A loop histidine, flanked by a proline and a glutamate, is the landmark of this site on a bacterial cupin domain-containing protein. The binder is an antibody Fv. Every structure and outcome here reflects how a predictive model sees the interface, and none comes from an experiment.

The target: MDKNAHSLIARPLAQASHLIGLCAPSQVRVLGPHEKLDPASDWIIGIKPFSDGASLHDGHWERHPVGDEVLCLLDGEVRVLLRPQRRGEEAPVLELSAGQMLVVPRGCWHRLEAVQPGRLMFITPARGSEHEKVQP

The starting antibody: VH: DVKLVESGGGLVKPGGSLKLSCAASGFTFSLYFMSWVRQTPEKRLEWVAIIAPDGIETYYSDSVKGRFTISRDNAKNTLYLQMSSLKSEDTAMYYCTRDSPFSFFNNVLGYWGQGTSVTVSS VL: DIQMTQSPASLSASVGETVTITCRASGNVDKNLAWYQQKQGKSPQLLVYNAKLLEDGVPSRFSGSGSGTQYSLKINSLQPEDFGSYYCQHSYDVPYTFGGGTKLEIK

Backbone model:
């Protein structure tokens, strides 16, 4: 069932139930929660509620080789950790407070820690994301 | 600790109805997709249904669409499966599974309950 | 809908051997593939997600690999506790589907 255009017009979208795909040329698609792998979209926008590290992919490094990512914290508090260049070095840490945005450059390994529960808006390349488990 | 406990299974005649429940604890229930998966007597695993964290978006396998309804009560940390118009092919062990949080990079059935048995027989 | 073809359906091997189980998807699942182990009388347990990431507590002798439509689970240095059934499953989109399973028996 194709719901994209009619869903966008028919109702406001709830957070944590839909994603928005940005497609060339200047089209917007409404995606269900399982459609983030939409081949027509270049970017995916979503709002992710979180209460703890597990809801923010705790224990995983992430990078986006093919594009930059924007993180916008709507409420709560998050730390963004960048992967150290050498094992044993301290991870550089950026604090992200409610109302702030951060650009994560393409190829940059990062992970998130939940400091206070909240909601994170992300604008992320639609494909090519890579994940690795955090090693002791 | 994540814990999922199914109940409500039993013996029912074809055309009958049952409602399965799954009590969840040890995690923030309202942030996760939840799924039902069944295992047939032939040991095949079949995904049955999934429900989004807020309970609004639901998806069903074709074999149960129109006959089964997945729902959740986030205030009670409980997942449900209302089964109607049951057929002998619905005979299986039904598992409650915790799927991923919203927008996890990979949907995965990380935790499974012990199951509740449903037998549809004359 | 994407179907998973899992092979072999059964496999006998000795302790210490290396075994490989394969799954072929009828369409690209883009590493949205998991492996489960089910021991007799128990519910399935997650071993591998995202094609190659091990669930916490899973021994390193297990490894997953693959991309696109072709995926494998490898068990190095097979142990007595590894016998049971193994299932692959894609989560690329709904419906999720499982492979038919592989029963691993220890000689």
């Amino acid at each position: 069932m194709d719901k994209n255009a009619h869903s966008l017009i028919a109702r406001p979208l709830a957070q944590a139930s839909h994603l928005i795909g940005l497609c060339a040329p200047s089209q917007v698609r409404v995606l269900g929660p399982h459609e983030k792998l939409d081949p027509a979209s270049d970017w995916i926008i979503g709002i992710k509620p979180f209460s703890d590290g597990a809801s923010l992919h705790d224990g995983h490094w992430e990078r986006h080789p093919v594009g930059d990512e924007v993180l916008c914290l709507l409420d709560g508090e998050v730390r963004v950790l960048l992967r150290p260049q050498r094992r044993g070095e301290e991870a550089p840490v950026l604090e992200l407070s409610a109302g702030q945005m951060l650009v994560v450059p393409r190829g940059c390994w990062h992970r998130l820690e939940a400091v206070q529960p909240g909601r994170l808006m992300f604008i992320t390349p639609a494909r090519g994301s890579e994940h690795e488990k955090v090693q002791p | 600790d994540v814990k999922l406990v199914e109940s409500g299974g039993g013996l029912v005649k074809p055309g009958g109805s049952l409602k399965l429940s799954c009590a969840a604890s040890g995690f923030t229930f309202s942030l996760y997709f939840m799924s039902w998966v069944r295992q047939t007597p032939e040991k095949r695993l079949e995904w049955v249904a999934i429900i989004a964290p807020d309970g609004i978006e639901t998806y069903y396998s074709d074999s149960v669409k129109g006959r089964f309804t997945i729902s959740r009560d986030n205030a009670k940390n409980t997942l449900y499966l209302q089964m109607s118009s049951l057929k002998s092919e619905d005979t299986a062990m039904y598992y409650c599974t915790r799927d991923s949080p919203f927008s996890f990079f990979n949907n995965v059935l990380g935790y499974w309950g012990q199951g509740t048995s449903v037998t549809v027989s004359s | 809908d994407i179907q998973m073809t899992q092979s072999p359906a059964s496999l006998s091997a000795s302790v210490g051997e290396t075994v490989t189980i394969t799954c072929r998807a009828s369409g690209n699942v883009d590493k949205n593939l998991a492996w489960y182990q089910q021991k007799q009388g128990k519910s399935p347990q997650l071993l591998v997600y995202n094609a190659k990431l091990l669930e916490d507590g899973v021994p390193s002798r297990f490894s997953g690999s693959g991309s696109g439509t072709q995926y494998s689970l490898k068990i190095n240095s097979l142990q007595p506790e590894d016998f049971g059934s193994y299932y692959c499953q894609h989560s690329y989109d709904v419906p999720y589907t499982f492979g038919g399973g592989t029963k691993l028996e220890i000689k």

Binder residues carry H: or L: for the heavy or light chain, numbered sequentially along each; target residues have no prefix. Each candidate is built from, and compared with, the best design so far, called the parent.

What happens with H:Leu31Ser/L:Asp56Leu? This candidate comes out far behind in the prediction. In CDR-H1, the leucine lies against Pro49, Phe50 and Ser51, whereas serine offers only a hydrogen bond to Ser51. In CDR-L2, leucine cannot keep the aspartate's salt bridge to Lys133. Either loss could be responsible.

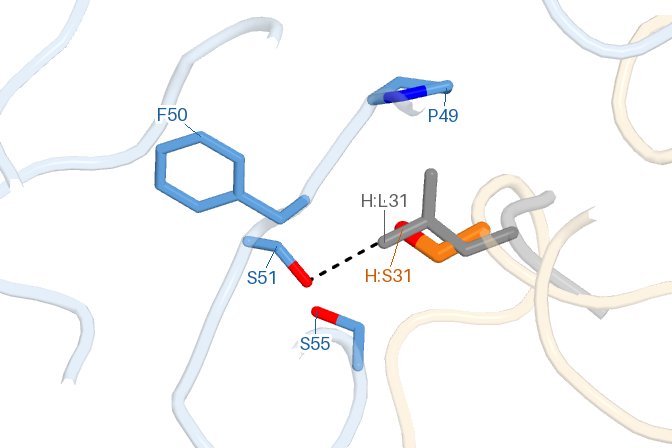
H:Leu31Ser beside Pro49, Phe50 and Ser51, with the old side chain gray, the new one orange and target residues blue. Only one of the repeated predictions is pictured each time, with dashes for its possible hydrogen bonds; a bond that most other predictions lack is treated as absent in the text.

How does H:Thr28Leu/H:Tyr32Phe/H:Asp54Leu fare? It is predicted to weaken binding. H:Leu28 has no hydroxyl to hydrogen-bond with Ser51, and H:Phe32 loses the tyrosine's faint contact with Ala54 and Ser55. H:Leu54, like the aspartate before it, only grazes the loop around Ala14. Polar groups seem to be given up for little packing in return.

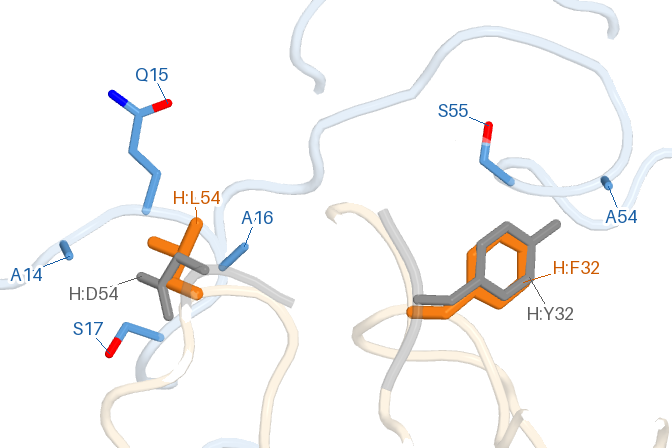
H:Asp54Leu and H:Tyr32Phe with Ala14, Gln15, Ala54 and Ser55.

What about H:Phe102Val/H:Phe104His, in CDR-H3? The prediction puts it level with the parent. Valine keeps Lys48 but surrenders the ring's broad contact, including Leu19 and Pro33. H:His104 trades contacts with Lys36 and His57 for hydrogen bonds to Glu62 and Glu69 and packing against Phe122. Loss and gain may cancel.

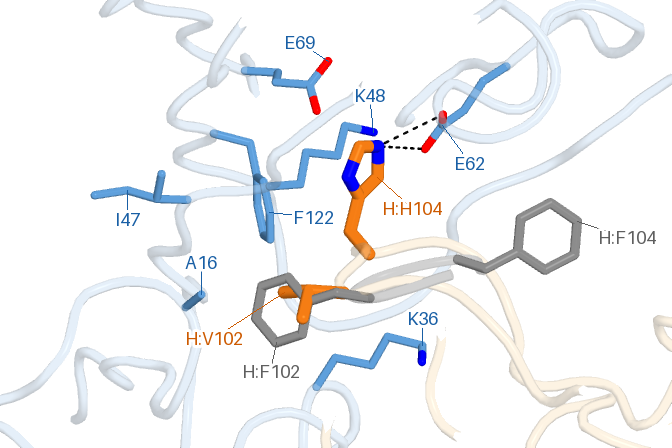
H:Phe102Val and H:Phe104His with Lys48, Glu62, Glu69 and Phe122.

Where does H:Phe104Asn/H:Asn107Phe land? It comes out ahead in the prediction and becomes the parent. Where phenylalanine lay against His57, H:Asn104 hydrogen-bonds to Lys48 and rests on Phe122. A small amide plausibly suits these charged strands better than a nonpolar ring. H:Phe107 finds no lasting contact, though an indirect contribution remains possible.

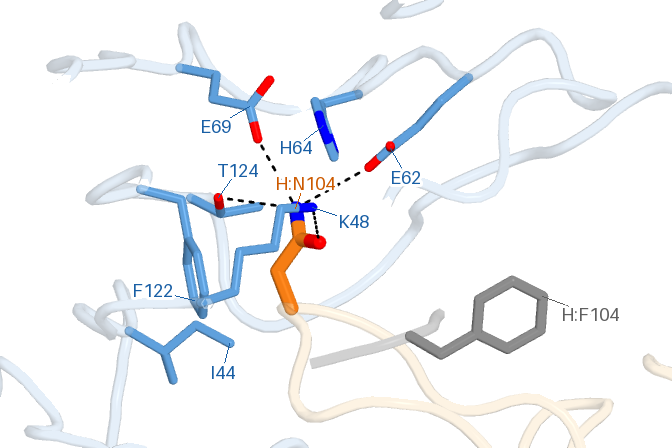
H:Phe104Asn among Lys48, Glu69 and Phe122, with the old binder overlaid on the new pose.

What follows from H:Phe105Ile/L:Asn32Asp/L:Tyr49Ser/L:Val94Phe? Binding is predicted to weaken sharply. The framework residue L:Tyr49 both packs and hydrogen-bonds with His60, and serine, much shorter, does neither. H:Ile105 and L:Asp32 lose slight contacts with Lys36 and Leu37, respectively, while L:Phe94 keeps His34 and adds Pro33. The missing tyrosine is the likeliest cost, but it is not tested alone.

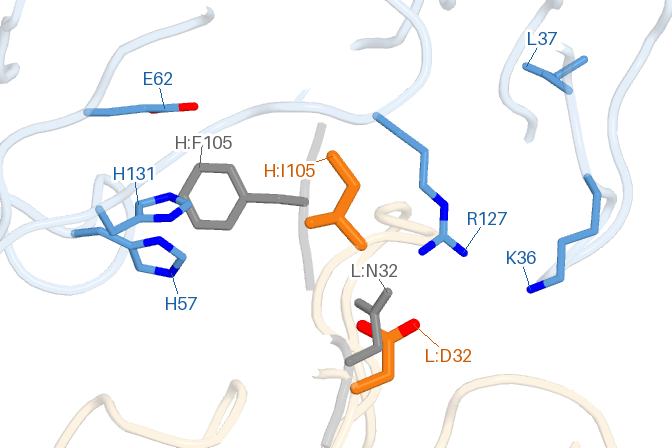
H:Phe105Ile and L:Asn32Asp with Lys36, Leu37 and His57.

And H:Ser103Gly/H:Phe105Met/L:Leu53Pro/L:Leu54Phe? This set falls well behind in the prediction. H:Met105 gains a hold on Lys36 and L:Phe54 preserves the backbone hydrogen bond to Lys133, but L:Pro53 loses most of the leucine's packing there. H:Gly103 makes only glancing contacts, as the serine does in this parent, and H:Asn104 leaves Phe122. Glycine and proline may also disturb their loops.

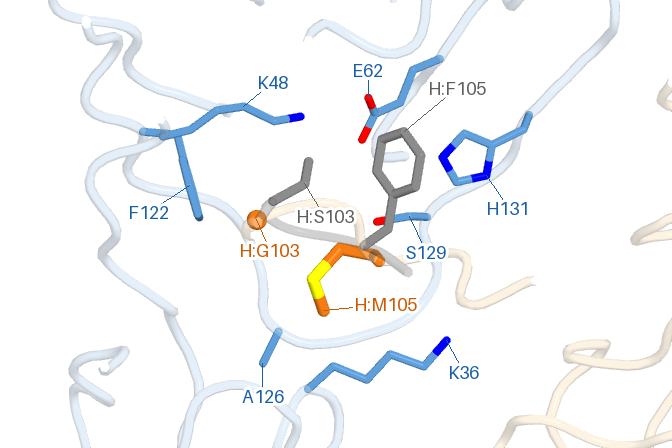
H:Phe105Met and H:Ser103Gly with Lys36, Lys48 and Phe122.

What does H:Ala52Thr/H:Glu57Val/H:Asn104Asp/H:Phe105Tyr bring? Predicted binding is about unchanged, so the parent stays. H:Thr52 adds packing with Ser17 and Pro33, and H:Tyr105 with His57, Glu62 and His131, but H:Val57 forfeits the hydrogen bond to His18. H:Asp104 forms a salt bridge with Lys48 while sitting close to Glu62 and Glu69, whose repulsion may offset the attraction.

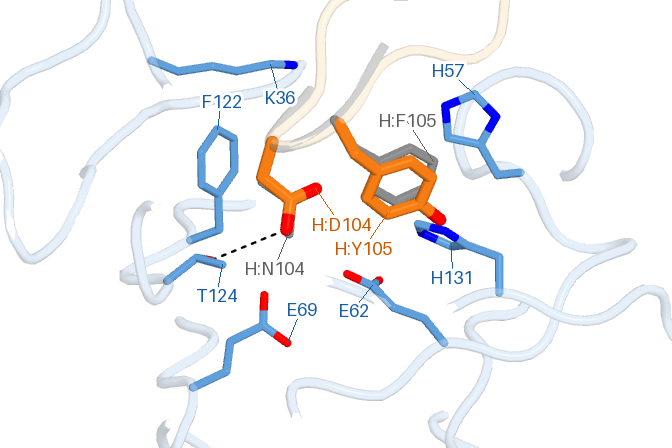
H:Asn104Asp and H:Phe105Tyr with His57, Glu62, Glu69 and Phe122.

How does the model judge H:Phe102Ile/H:Asn104Leu/L:Tyr49Trp/L:Val94Asn? It predicts much weaker binding. H:Leu104 resembles asparagine in size and still meets Phe122, but cannot hydrogen-bond to Lys48. Likewise, L:Trp49 packs against His60 without the tyrosine's hydrogen bond. L:Asn94 retains His34, and H:Ile102 adds only faint contacts. Packing apparently does not replace the lost polar bonds.

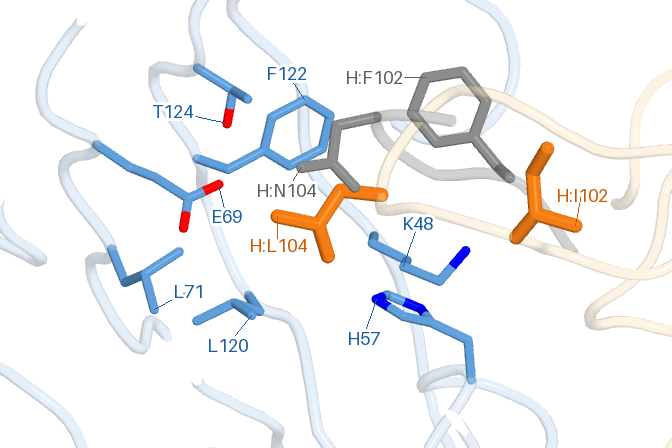
H:Asn104Leu and H:Phe102Ile with Lys48, His57 and Phe122.

What comes of H:Leu31Thr/H:Tyr32Trp/H:Asn104Tyr/H:Phe105Asp? The candidate comes out behind in the prediction. H:Thr31 gives up Pro49 and Phe50, while H:Tyr104 abandons Lys48 for Leu19, Leu37, Ile44 and the backbone of Ala126. H:Trp32 gains packing with Ala54, and H:Asp105 a hydrogen bond to His57. The whole pose shifts, perhaps to accommodate the larger rings, so blame is hard to assign.

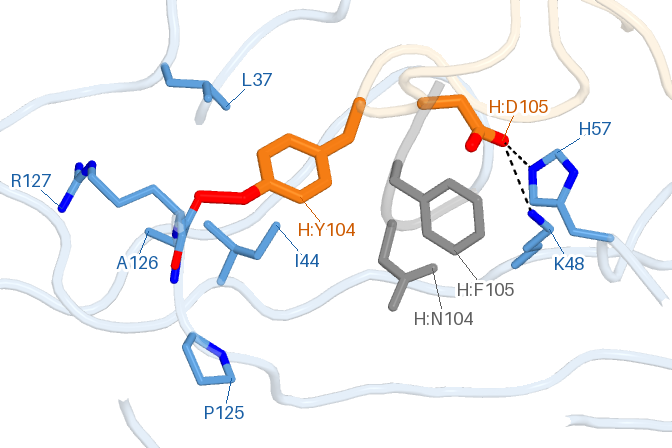
H:Asn104Tyr and H:Phe105Asp with Leu37, Ile44, Lys48 and His57, the old binder laid over the new pose.

Does H:Glu57Val/H:Phe102Val/H:Asn106Ile/H:Phe107Tyr change the picture? It draws level in the prediction and is set aside. H:Val57 exchanges His18 for Pro33. H:Val102 and H:Tyr107 reach His131 and His34, respectively, where the phenylalanines have no steady partner, and H:Ile106 merely brushes His131. The added packing may just balance the lost hydrogen bond.

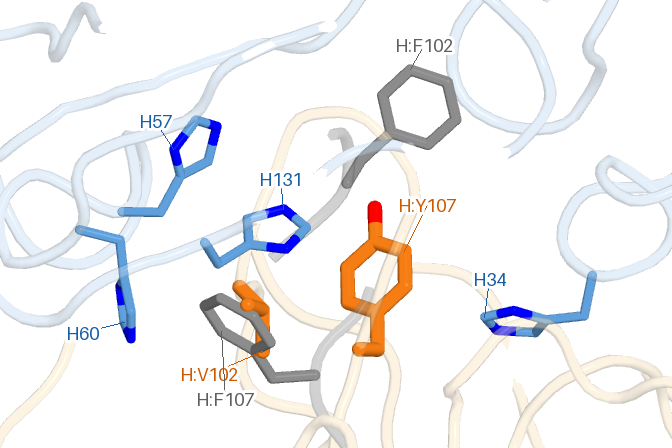
H:Phe102Val and H:Phe107Tyr with His34 and His131, the old binder superimposed on the new pose.

What is the effect of H:Phe33Val/L:Val94Ser? The pair is predicted to weaken binding. H:Val33 hardly reaches Pro33, which the ring covers in the parent, and L:Ser94 lets go of His34. The pose moves, separating H:Thr28 from Ser51 and H:Asn104 from Phe122. Loosening both contacts with this target loop probably unsettles the fit.

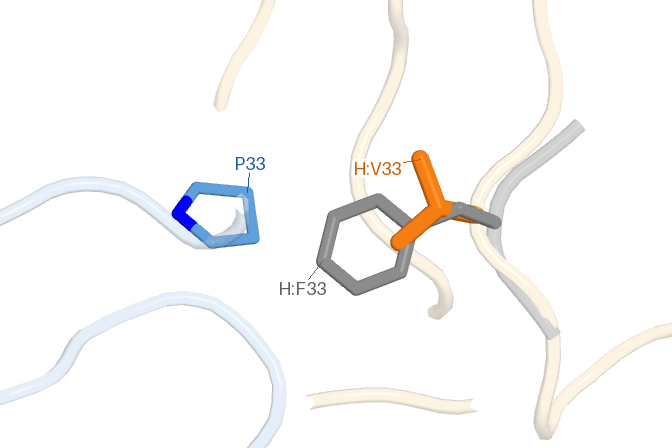
H:Phe33Val next to Pro33.

How about H:Phe33Asp/H:Ala52Thr/H:Asp99Leu/H:Phe102Val? These substitutions are predicted to strengthen binding, and all are carried forward. H:Asp33 replaces packing on Pro33 with a hydrogen bond to His34, a natural partner for a carboxylate. H:Thr52 turns a faint touch on Ser17 into a hydrogen bond, H:Val102 bonds to His131 through its backbone, and H:Leu99 edges toward His34. Thr52 and Val102 on the heavy chain have each appeared in level candidates, which suggests, without proving, that H:Asp33 or H:Leu99 matters.

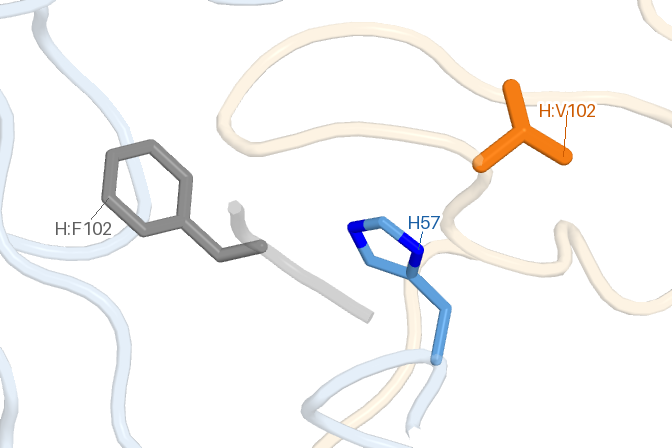
H:Phe102Val near His57, with the old binder placed on the new pose.

Where does H:Tyr32Phe/H:Thr52Tyr/H:Tyr59Ser stand? It ends up behind the parent in the prediction. H:Tyr52 packs with Ser17 and Pro33 but lacks the threonine's hydrogen bond, and H:Ser59 loses the tyrosine's contact with His34 and Glu35. These CDR-H2 losses seem to outweigh the closer fit of H:Phe32 against Ala54 and Ser55.

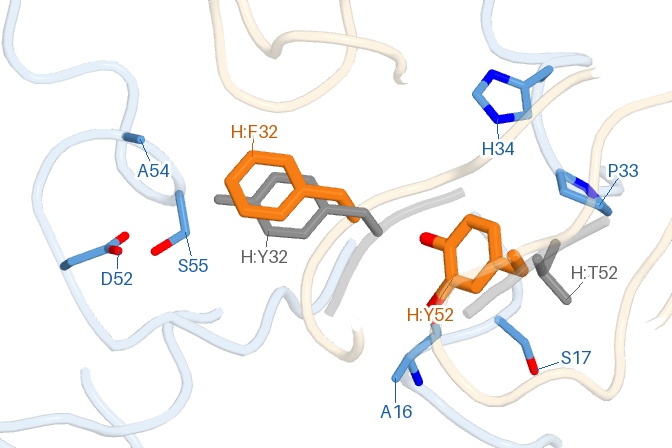
H:Thr52Tyr and H:Tyr32Phe with Ser17, Pro33, Ala54 and Ser55.

What does H:Leu99Phe/H:Val102Phe/L:Tyr92Met do? It comes out ahead in the prediction, making it the new parent. H:Phe99 packs against His34, which leucine only skims. The restored H:Phe102 swaps a backbone hydrogen bond for packing with His60 and His131. L:Met92 keeps Leu37 but drops a backbone bond to Lys36. Aromatic rings against histidines are a plausible source of the gain, though the substitutions are not separated.

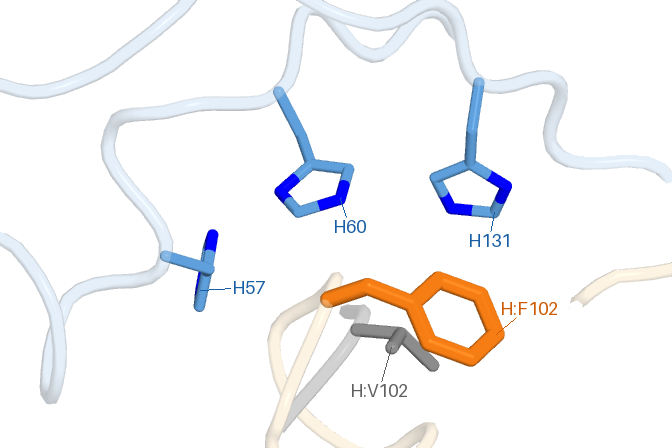
H:Val102Phe with His57, His60 and His131.

How does H:Pro53Leu/H:Ile56Ala compare? The prediction shows little difference, and the parent is kept. H:Leu53 holds Ala16 and extends to Pro49, while H:Ala56 gives up most of the isoleucine's packing with Ala14 and Ser17. One nonpolar contact seems to substitute for another.

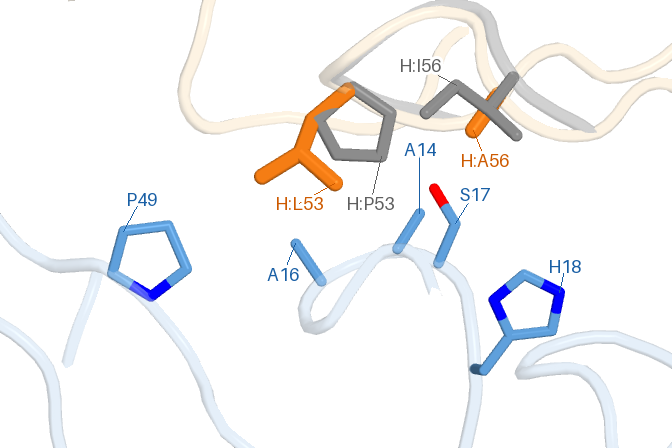
H:Pro53Leu and H:Ile56Ala with Ala14, Ala16, Ser17 and Pro49.

The best design overall differs from the start by H:Phe33Asp/H:Ala52Thr/H:Asp99Phe/H:Phe104Asn/H:Asn107Phe/L:Tyr92Met. It comes out far ahead of the start in the prediction, with a confidently modelled interface.

Its sequence: VH: DVKLVESGGGLVKPGGSLKLSCAASGFTFSLYDMSWVRQTPEKRLEWVAIITPDGIETYYSDSVKGRFTISRDNAKNTLYLQMSSLKSEDTAMYYCTRFSPFSNFNFVLGYWGQGTSVTVSS VL: DIQMTQSPASLSASVGETVTITCRASGNVDKNLAWYQQKQGKSPQLLVYNAKLLEDGVPSRFSGSGSGTQYSLKINSLQPEDFGSYYCQHSMDVPYTFGGGTKLEIK

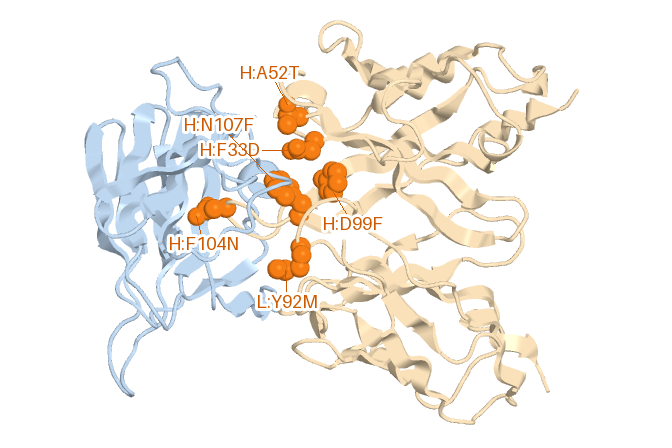
The final complex, with the target pale blue, the binder pale orange and side chains that differ from the start as orange spheres.

What does this target want from a binder? The predictions favor surrounding His34, the landmark histidine, with hydrogen bonds from H:Asp33 and L:Tyr96 and packing from H:Tyr59, H:Phe99, H:Phe107 and L:Val94. At H:104 they favor a compact polar side chain: in the final model, asparagine bonds to Lys48, His57, Glu69 and Thr124, beside H:Phe105 packed against Ile44 and Phe122. Aspartate appears tolerated at H:104, whereas leucine and tyrosine occur only in candidates that fall behind.

Around this center, the predictions favor a small hydroxyl at H:52 for Ser17, leucine at H:31 for Pro49 and Phe50, and aromatic rings at H:102 and L:49 for His60, the latter with tyrosine's hydroxyl. Lys133 pairs with a carboxylate at L:56 and a leucine at L:53. They argue against shrinking these packing residues, putting glycine or proline at the loop positions tried, or trading well-placed polar bonds for bulk alone. Since every candidate combines substitutions, each single-position preference remains an inference.